Designing a nanobody against a Bacillus thioredoxin domain-containing protein

The target is a thioredoxin domain-containing protein from the Bacillus cereus group, and the sequence used here may be just one domain of it. The binding site covers a glutamate-rich helix, the loops at either end and part of a nearby strand.

Target sequence: MKVMKFYQTPCTPCNMLVDTMSRLGVTADEEYNVKEEKGMEMAGEFGVVKTPVLILLDDTGAEVQRYQGVGQSKVTEIFTKRGLL

Starting nanobody: QVQLVESGGGLVQAGGSLRLSCAASGRNVTIFSVGWFRQAPGKERDIVAAIRLRRGSTYYADSVKGRFTISRDNAKNTVYLQMNSLKPEDTAVYYCNAVYSYPGSRDLSQSWGQGTQVTVSS

This is the structural model for those sequences.
Amino acid sequence: MKVMKFYQTPCTPCNMLVDTMSRLGVTADEEYNVKEEKGMEMAGEFGVVKTPVLILLDDTGAEVQRYQGVGQSKVTEIFTKRGLL
Amino acid sequence: QVQLVESGGGLVQAGGSLRLSCAASGRNVTIFSVGWFRQAPGKERDIVAAIRLRRGSTYYADSVKGRFTISRDNAKNTVYLQMNSLKPEDTAVYYCNAVYSYPGSRDLSQSWGQGTQVTVSS
Repeated sequence: MKVMKFYQTPCTPCNMLVDTMSRLGVTADEEYNVKEEKGMEMAGEFGVVKTPVLILLDDTGAEVQRYQGVGQSKVTEIFTKRGLL
Repeated sequence: QVQLVESGGGLVQAGGSLRLSCAASGRNVTIFSVGWFRQAPGKERDIVAAIRLRRGSTYYADSVKGRFTISRDNAKNTVYLQMNSLKPEDTAVYYCNAVYSYPGSRDLSQSWGQGTQVTVSS
């Protein structure tokens, strides 16, 4: 499984997600700045129009779960499924 | 700007099937993905399924996996939602959504269709 993180700069909620992930001791497998060309294209493919977003993929690349937000409960759930918590 | 027109909604008995269509039109845009969302009375609009137009990969909400199929017609700018084994809890207004950009833009845009009612009677 992999976790993708979509973010941008500046973005107060994105900084809050970084803080939450730091407290949990986890990192995303892939990070995409949606203000960069490749990040924008990836966000468009996954329908990400607001940031931050976490997307959990299975080993085939199929989307299992996503979360738009900064809440510790859902962040913990995603990274537990990823096997980092 | 991208314009989306949904069709195919209606009234159907539980266990039945419907096929929704989302016809997209727009000039000088790249459409990255199309999704189907639904909103039941008193609830928030939730994603149902999505298709990534360049990759062809799909997403389904857990509540519809195995029953709904999203697809596209490569010869037309049309995305379909085949809904099988319909349940009363599938009753909602179904909306099509497209995420796209203009050439040279670093910003994404999105468009919504008008919605089409699906009612599943028990």

All structures and binding outcomes described here come from computation, not from measurement. Residues are numbered sequentially along each chain, with no antibody numbering scheme.

The target's helix runs from E37 to F46, between the loops holding K35 and V49, while E63 and R66 lie on the strand. At the start, the nanobody's CDR1 and CDR3 sit against the helix and its loops, and CDR2 reaches both helix and strand. Each round makes one change to the parent sequence, meaning the best design so far.

Q: What does F32→M do in CDR1?

A: It is predicted to diminish binding. The binder's F32 rests against the target's E41, G44 and E45. Methionine keeps E41 and G44 but lets go of E45, as does the binder's neighbouring S33. A flexible chain probably covers this part of the helix less well than a flat ring.

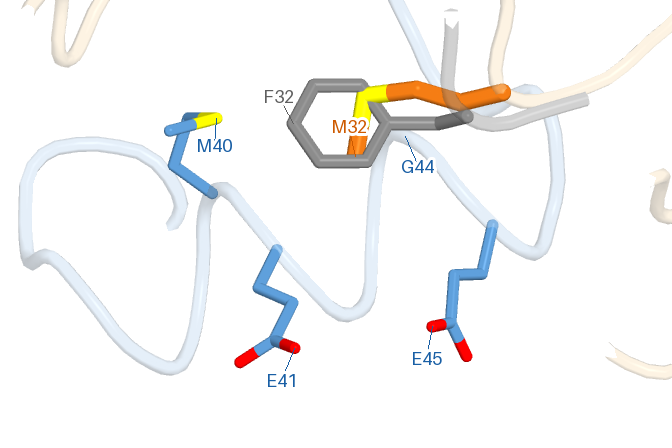
F32→M beside the target's M40, E41, G44 and E45, with the old side chain in gray, the new one in orange and target residues in blue. These views use one predicted model apiece and draw its polar contacts as dashes; some don't hold up in repeat predictions, and the text doesn't count them.

Q: How does F32→Y compare with the parent sequence?

A: The change is predicted to be tolerated, with no clear gain, so F32 stays. Tyrosine also touches the target's E41 and G44 while losing E45. That lost contact alone is therefore unlikely to explain methionine's result, and the aromatic ring may matter more.

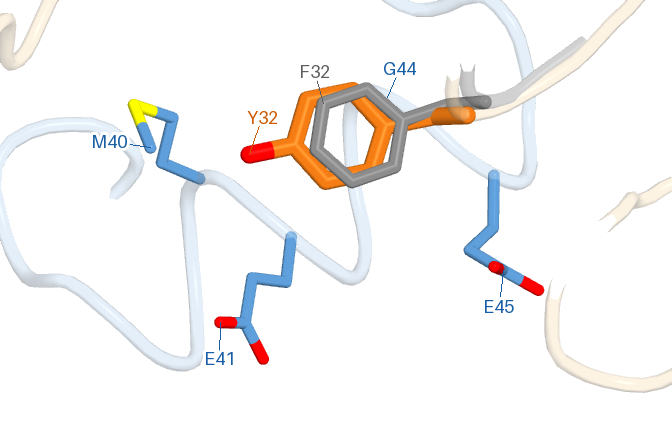
F32→Y with the target's M40, E41, G44 and E45.

Q: What happens next door, with S33→D?

A: The predicted effect is strongly negative. The binder's S33 hydrogen-bonds to the backbone of the target's G44 and lies against E45. With aspartate, no reliable binding arrangement emerges. A likely reason is that a negative charge is unwelcome beside E45 and the exposed carbonyl oxygens at the helix end.

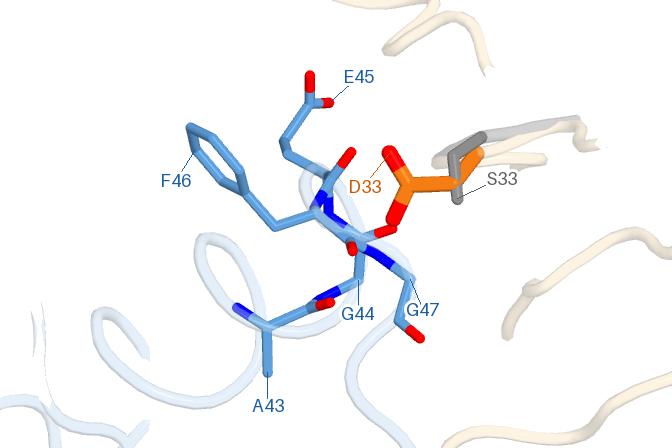
S33→D, laid onto the earlier design's pose, with the target's A43, G44, E45, F46 and G47.

Q: In CDR2, what comes of Y59→R?

A: This is predicted to boost binding, and R59 enters the parent sequence. Tyrosine simply leans on the target's E63. Arginine keeps that contact, adds a salt bridge to E63 and also touches the target's R66. The new charge pair seems to outweigh the cost of bringing two arginines close together.

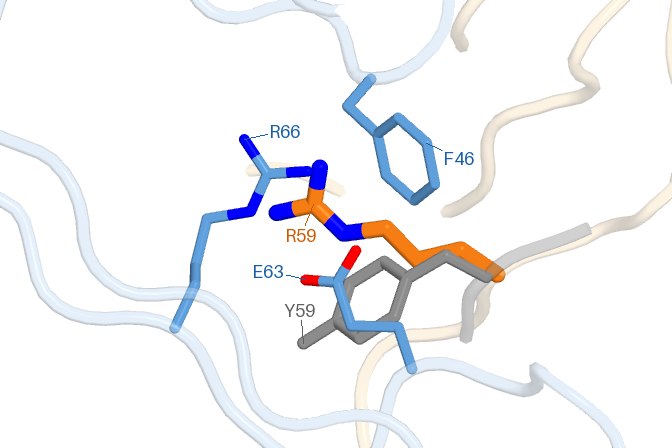
Y59→R with the target's F46, E63 and R66.

Q: How does the design respond to S33→H?

A: The predicted effect is positive, and H33 is carried forward. Serine's hydrogen bond to the target's G44 disappears, but histidine spreads across E45, F46 and G47. Elsewhere, the binder's V99 gains contact with the target's G47, while R59 no longer leans on R66. A mostly neutral ring appears to offer more here through surface coverage than serine does through its hydrogen bond.

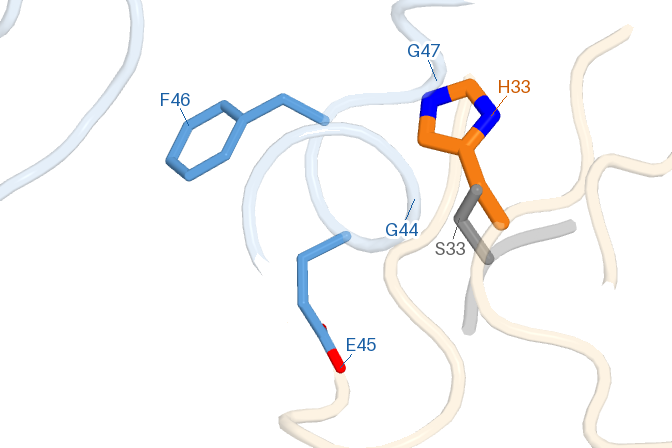
S33→H with the target's G44, E45, F46 and G47.

Q: What is the effect of F32→R?

A: It is predicted to be severely damaging. The binder's F32 now covers the target's M40, E41, G44 and E45, whereas the arginine variant cannot be placed with confidence. Nearby glutamates do not guarantee a home for a positive charge. The surface here probably consists of glycine, methionine and the glutamates' nonpolar stems, which suit a ring.

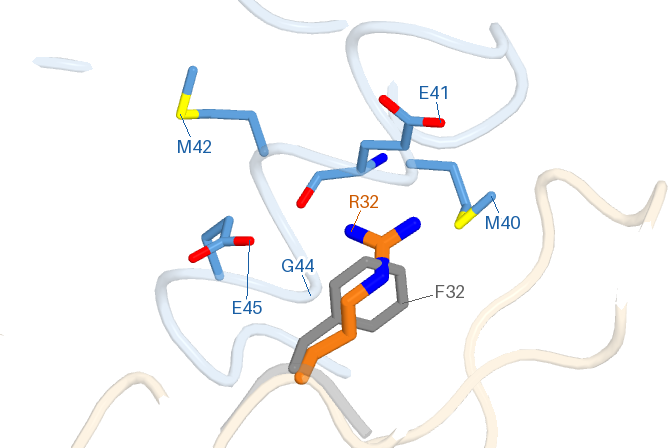
F32→R, laid onto the earlier design's pose, with the target's M40, E41, M42, G44 and E45.

Q: With H33 in place, what does R59→Y do?

A: Restoring tyrosine is predicted to diminish binding, so R59 remains. Tyrosine still touches the target's E63 but cannot form the salt bridge, and relief from the like charge of R66 apparently does not compensate. This agrees with the earlier comparison of these two side chains.

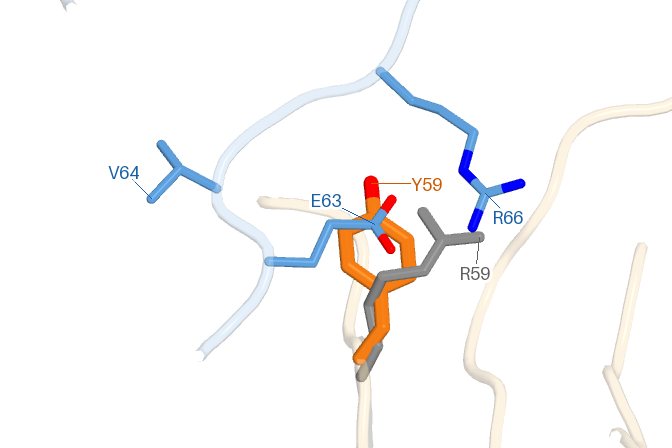
R59→Y with the target's E63, V64 and R66.

Q: Moving to CDR3, how does L108→M fare?

A: The predicted effect is sharply negative. The binder's L108 nestles against the target's M40, A43 and G44, and methionine yields no dependable model of the complex. Both side chains are hydrophobic, so the patch may require leucine's compact, branched shape, though there are no new contacts to confirm this.

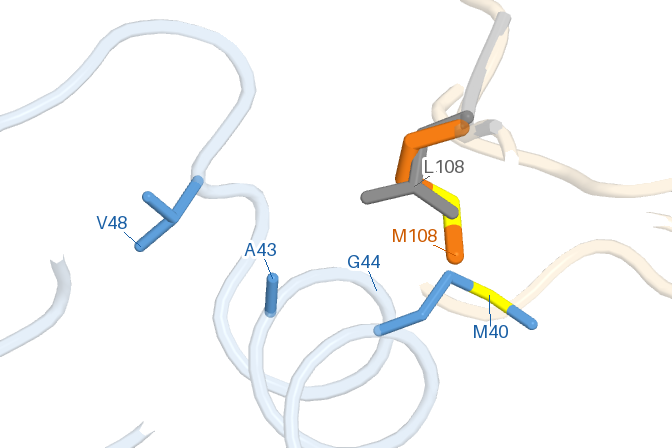
L108→M with the target's M40, A43, G44 and V48.

Q: What does F32→Y do in the current parent sequence?

A: Predicted binding is again about the same, and F32 is retained. Tyrosine holds on to the target's G44 and E45 but gives up M40 and E41. In both backgrounds the ring stays against G44, which suggests that this placement counts for more than the contacts around its edge.

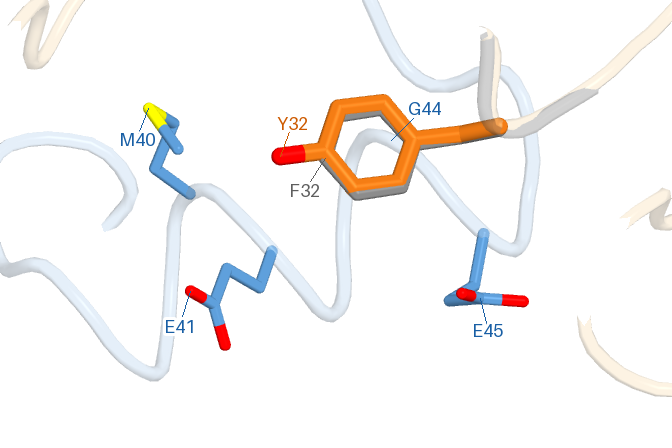
F32→Y in the H33 and R59 background, with the target's M40, E41, G44 and E45.

Q: What follows from S105→E in CDR3?

A: The predicted effect is neutral, and S105 stays. Serine and glutamate each only graze the target's M40. The position probably lies too far out on the rim for the added charge to matter.

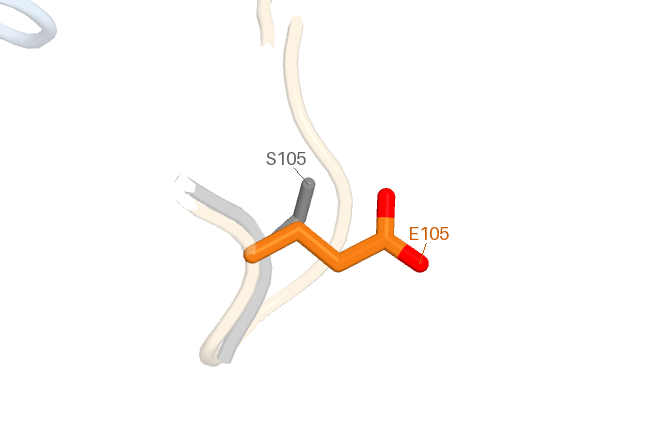
S105→E, with no target residue close enough to be drawn.

Q: What about glutamate in CDR1, with F32→E?

A: This is predicted to diminish binding greatly. The parent's ring spans the target's M40, E41, G44 and E45, while the variant has no trustworthy bound position. Repulsion from E41 and E45 is plausible, but arginine also fares badly here. The shared explanation is more likely the replacement of a nonpolar ring with a charged chain.

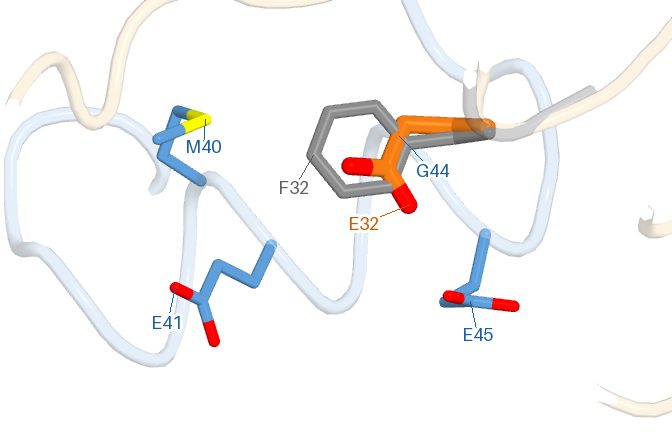
F32→E, laid onto the earlier design's pose, with the target's M40, E41, G44 and E45.

Q: What does R52→G do in CDR2?

A: It is predicted to be advantageous, and G52 joins the parent sequence. By this stage the binder's R52 lies against the target's E45 and F46 without a salt bridge. Glycine only brushes E45, but its neighbours rearrange. The backbones of the binder's R54 and R55 now hydrogen-bond to E45, and R55 meets the target's M42. Meanwhile the binder's F32, H33 and R54 lose their packing against E45. Removing the bulky side chain seems to let the loop settle around this glutamate.

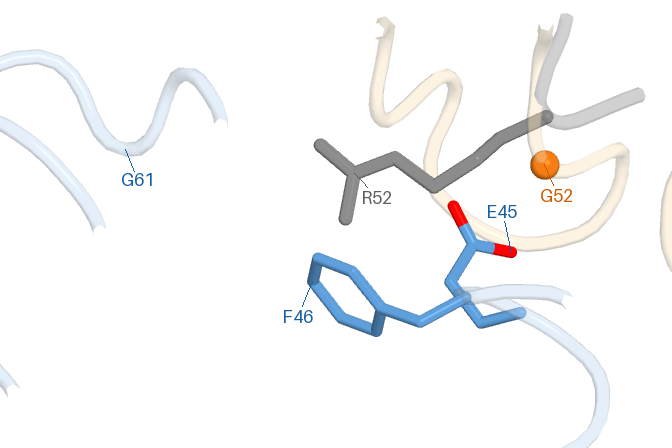
R52→G with the target's E45, F46 and G61.

Q: How does R54→K turn out in the same loop?

A: It is predicted to be tolerated without improving matters, so R54 is kept. Both residues hydrogen-bond to the target's E45 through their backbone, an interaction that need not depend on the side chain. Both are also positive, so this round does not test whether the charge is needed.

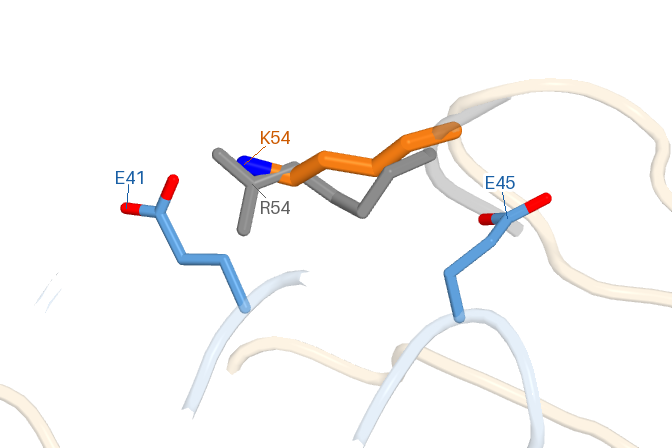
R54→K with the target's E41 and E45.

Q: Further along CDR2, what is the result of T58→K?

A: Predicted binding hardly moves, and T58 remains. Either residue makes only glancing contact with the target's A62 and E63, and lysine forms no salt bridge. At a distance, the binder's R106 loses its hydrogen bond to the backbone of the target's K35, hinting that this bond contributes little.

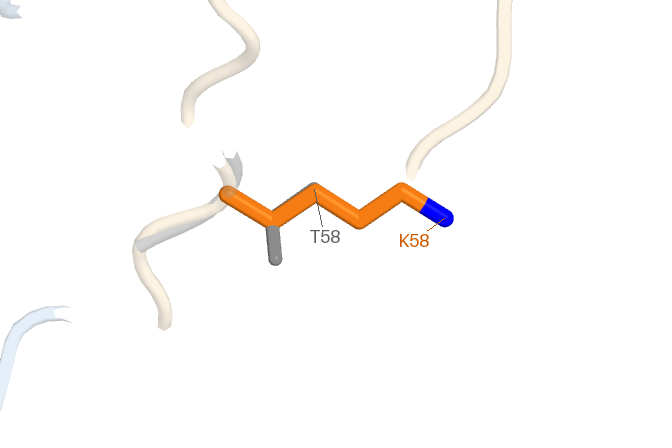
T58→K, with no target residue near enough to be drawn.

Q: In CDR3, what does R106→L do?

A: The swap is predicted to boost binding, and L106 is adopted. Arginine hydrogen-bonds to the backbone of the target's K35 and touches E37 and M40. Leucine forfeits that bond but fits along K35, E36, E37 and M40. Despite the charged residues, this patch seems to reward nonpolar contact with methionine and the carbon-rich parts of its neighbours.

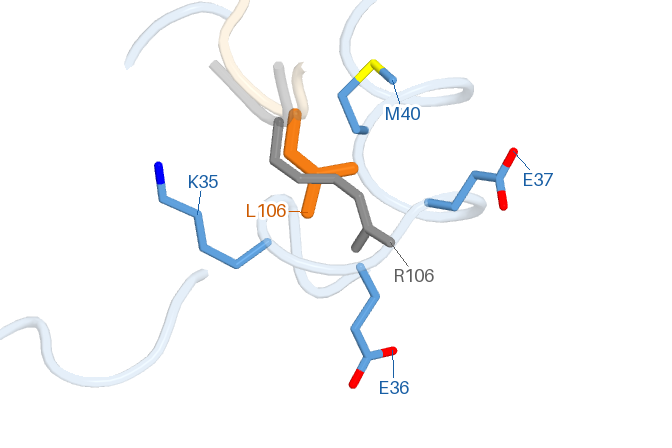
R106→L with the target's K35, E36, E37 and M40.

Q: With L106 in place, what happens with G52→R?

A: Bringing arginine back is predicted to be highly damaging, so G52 stays. Where glycine skims the target's E45, arginine presses against E45 and F46. The binder's F32 regains E45, V99 touches G47, and R54 forms a salt bridge with E45. However, the binder's L53 and R54 lose their backbone hydrogen bonds to E45, and R55 leaves the target's M42. The loop's backbone grip appears to be worth more than all the contacts gained.

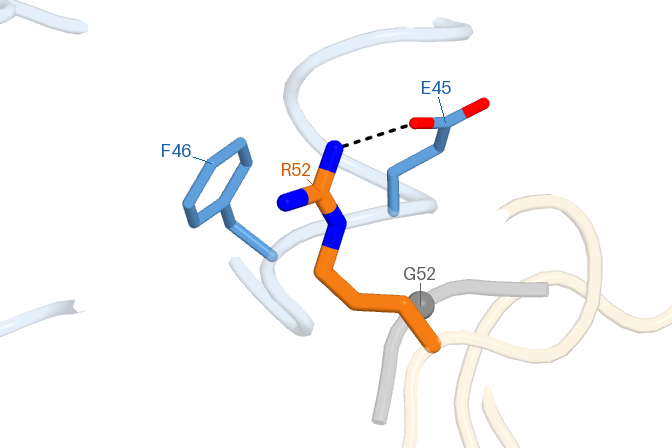
G52→R with the target's E45 and F46.

The best design overall carries S33→H/R52→G/Y59→R/R106→L. It is predicted to bind far better than the starting nanobody, and its interface is modelled with confidence.

Final nanobody: QVQLVESGGGLVQAGGSLRLSCAASGRNVTIFHVGWFRQAPGKERDIVAAIGLRRGSTRYADSVKGRFTISRDNAKNTVYLQMNSLKPEDTAVYYCNAVYSYPGSLDLSQSWGQGTQVTVSS

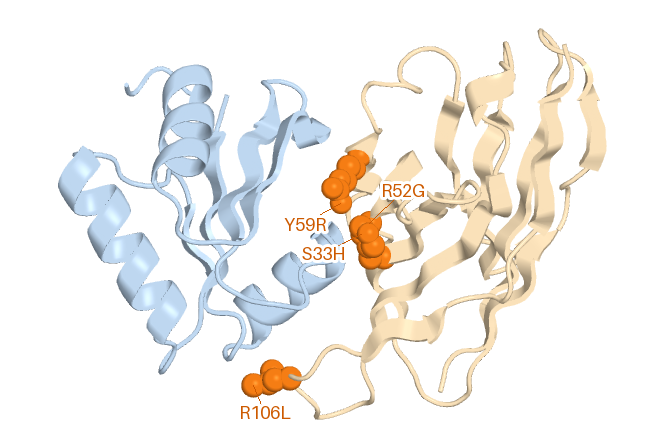
The whole final complex, with the target in pale blue, the binder in pale orange and side chains that differ from the start as orange spheres.

For this target, the predictions favor a CDR2 that cradles the target's E45. In the final model, the backbone of binder residues L53 through S57 hydrogen-bonds to this glutamate, and glycine at binder position 52 seems to make the room. The binder's T58 links backbone to backbone with the target's E63, and arginine is preferred to tyrosine at position 59, where it pairs with E63. The binder's R54 and D107 form salt bridges with the target's E41 and K35, and V99 and Q110 rest on V49, but their importance is not established.

Along the helix, the predictions favor uncharged side chains of the right shape: phenylalanine or tyrosine at binder position 32, histidine at 33, and leucine at 106 and 108. They argue against either charge at 32, aspartate at 33, methionine at 32 or 108, and arginine at 52, and show no benefit from the charges tried at 58 and 105. Although the site is acidic, positive charge is predicted to help where it finds a specific partner, while much of the surface favors close nonpolar fit and backbone hydrogen bonds.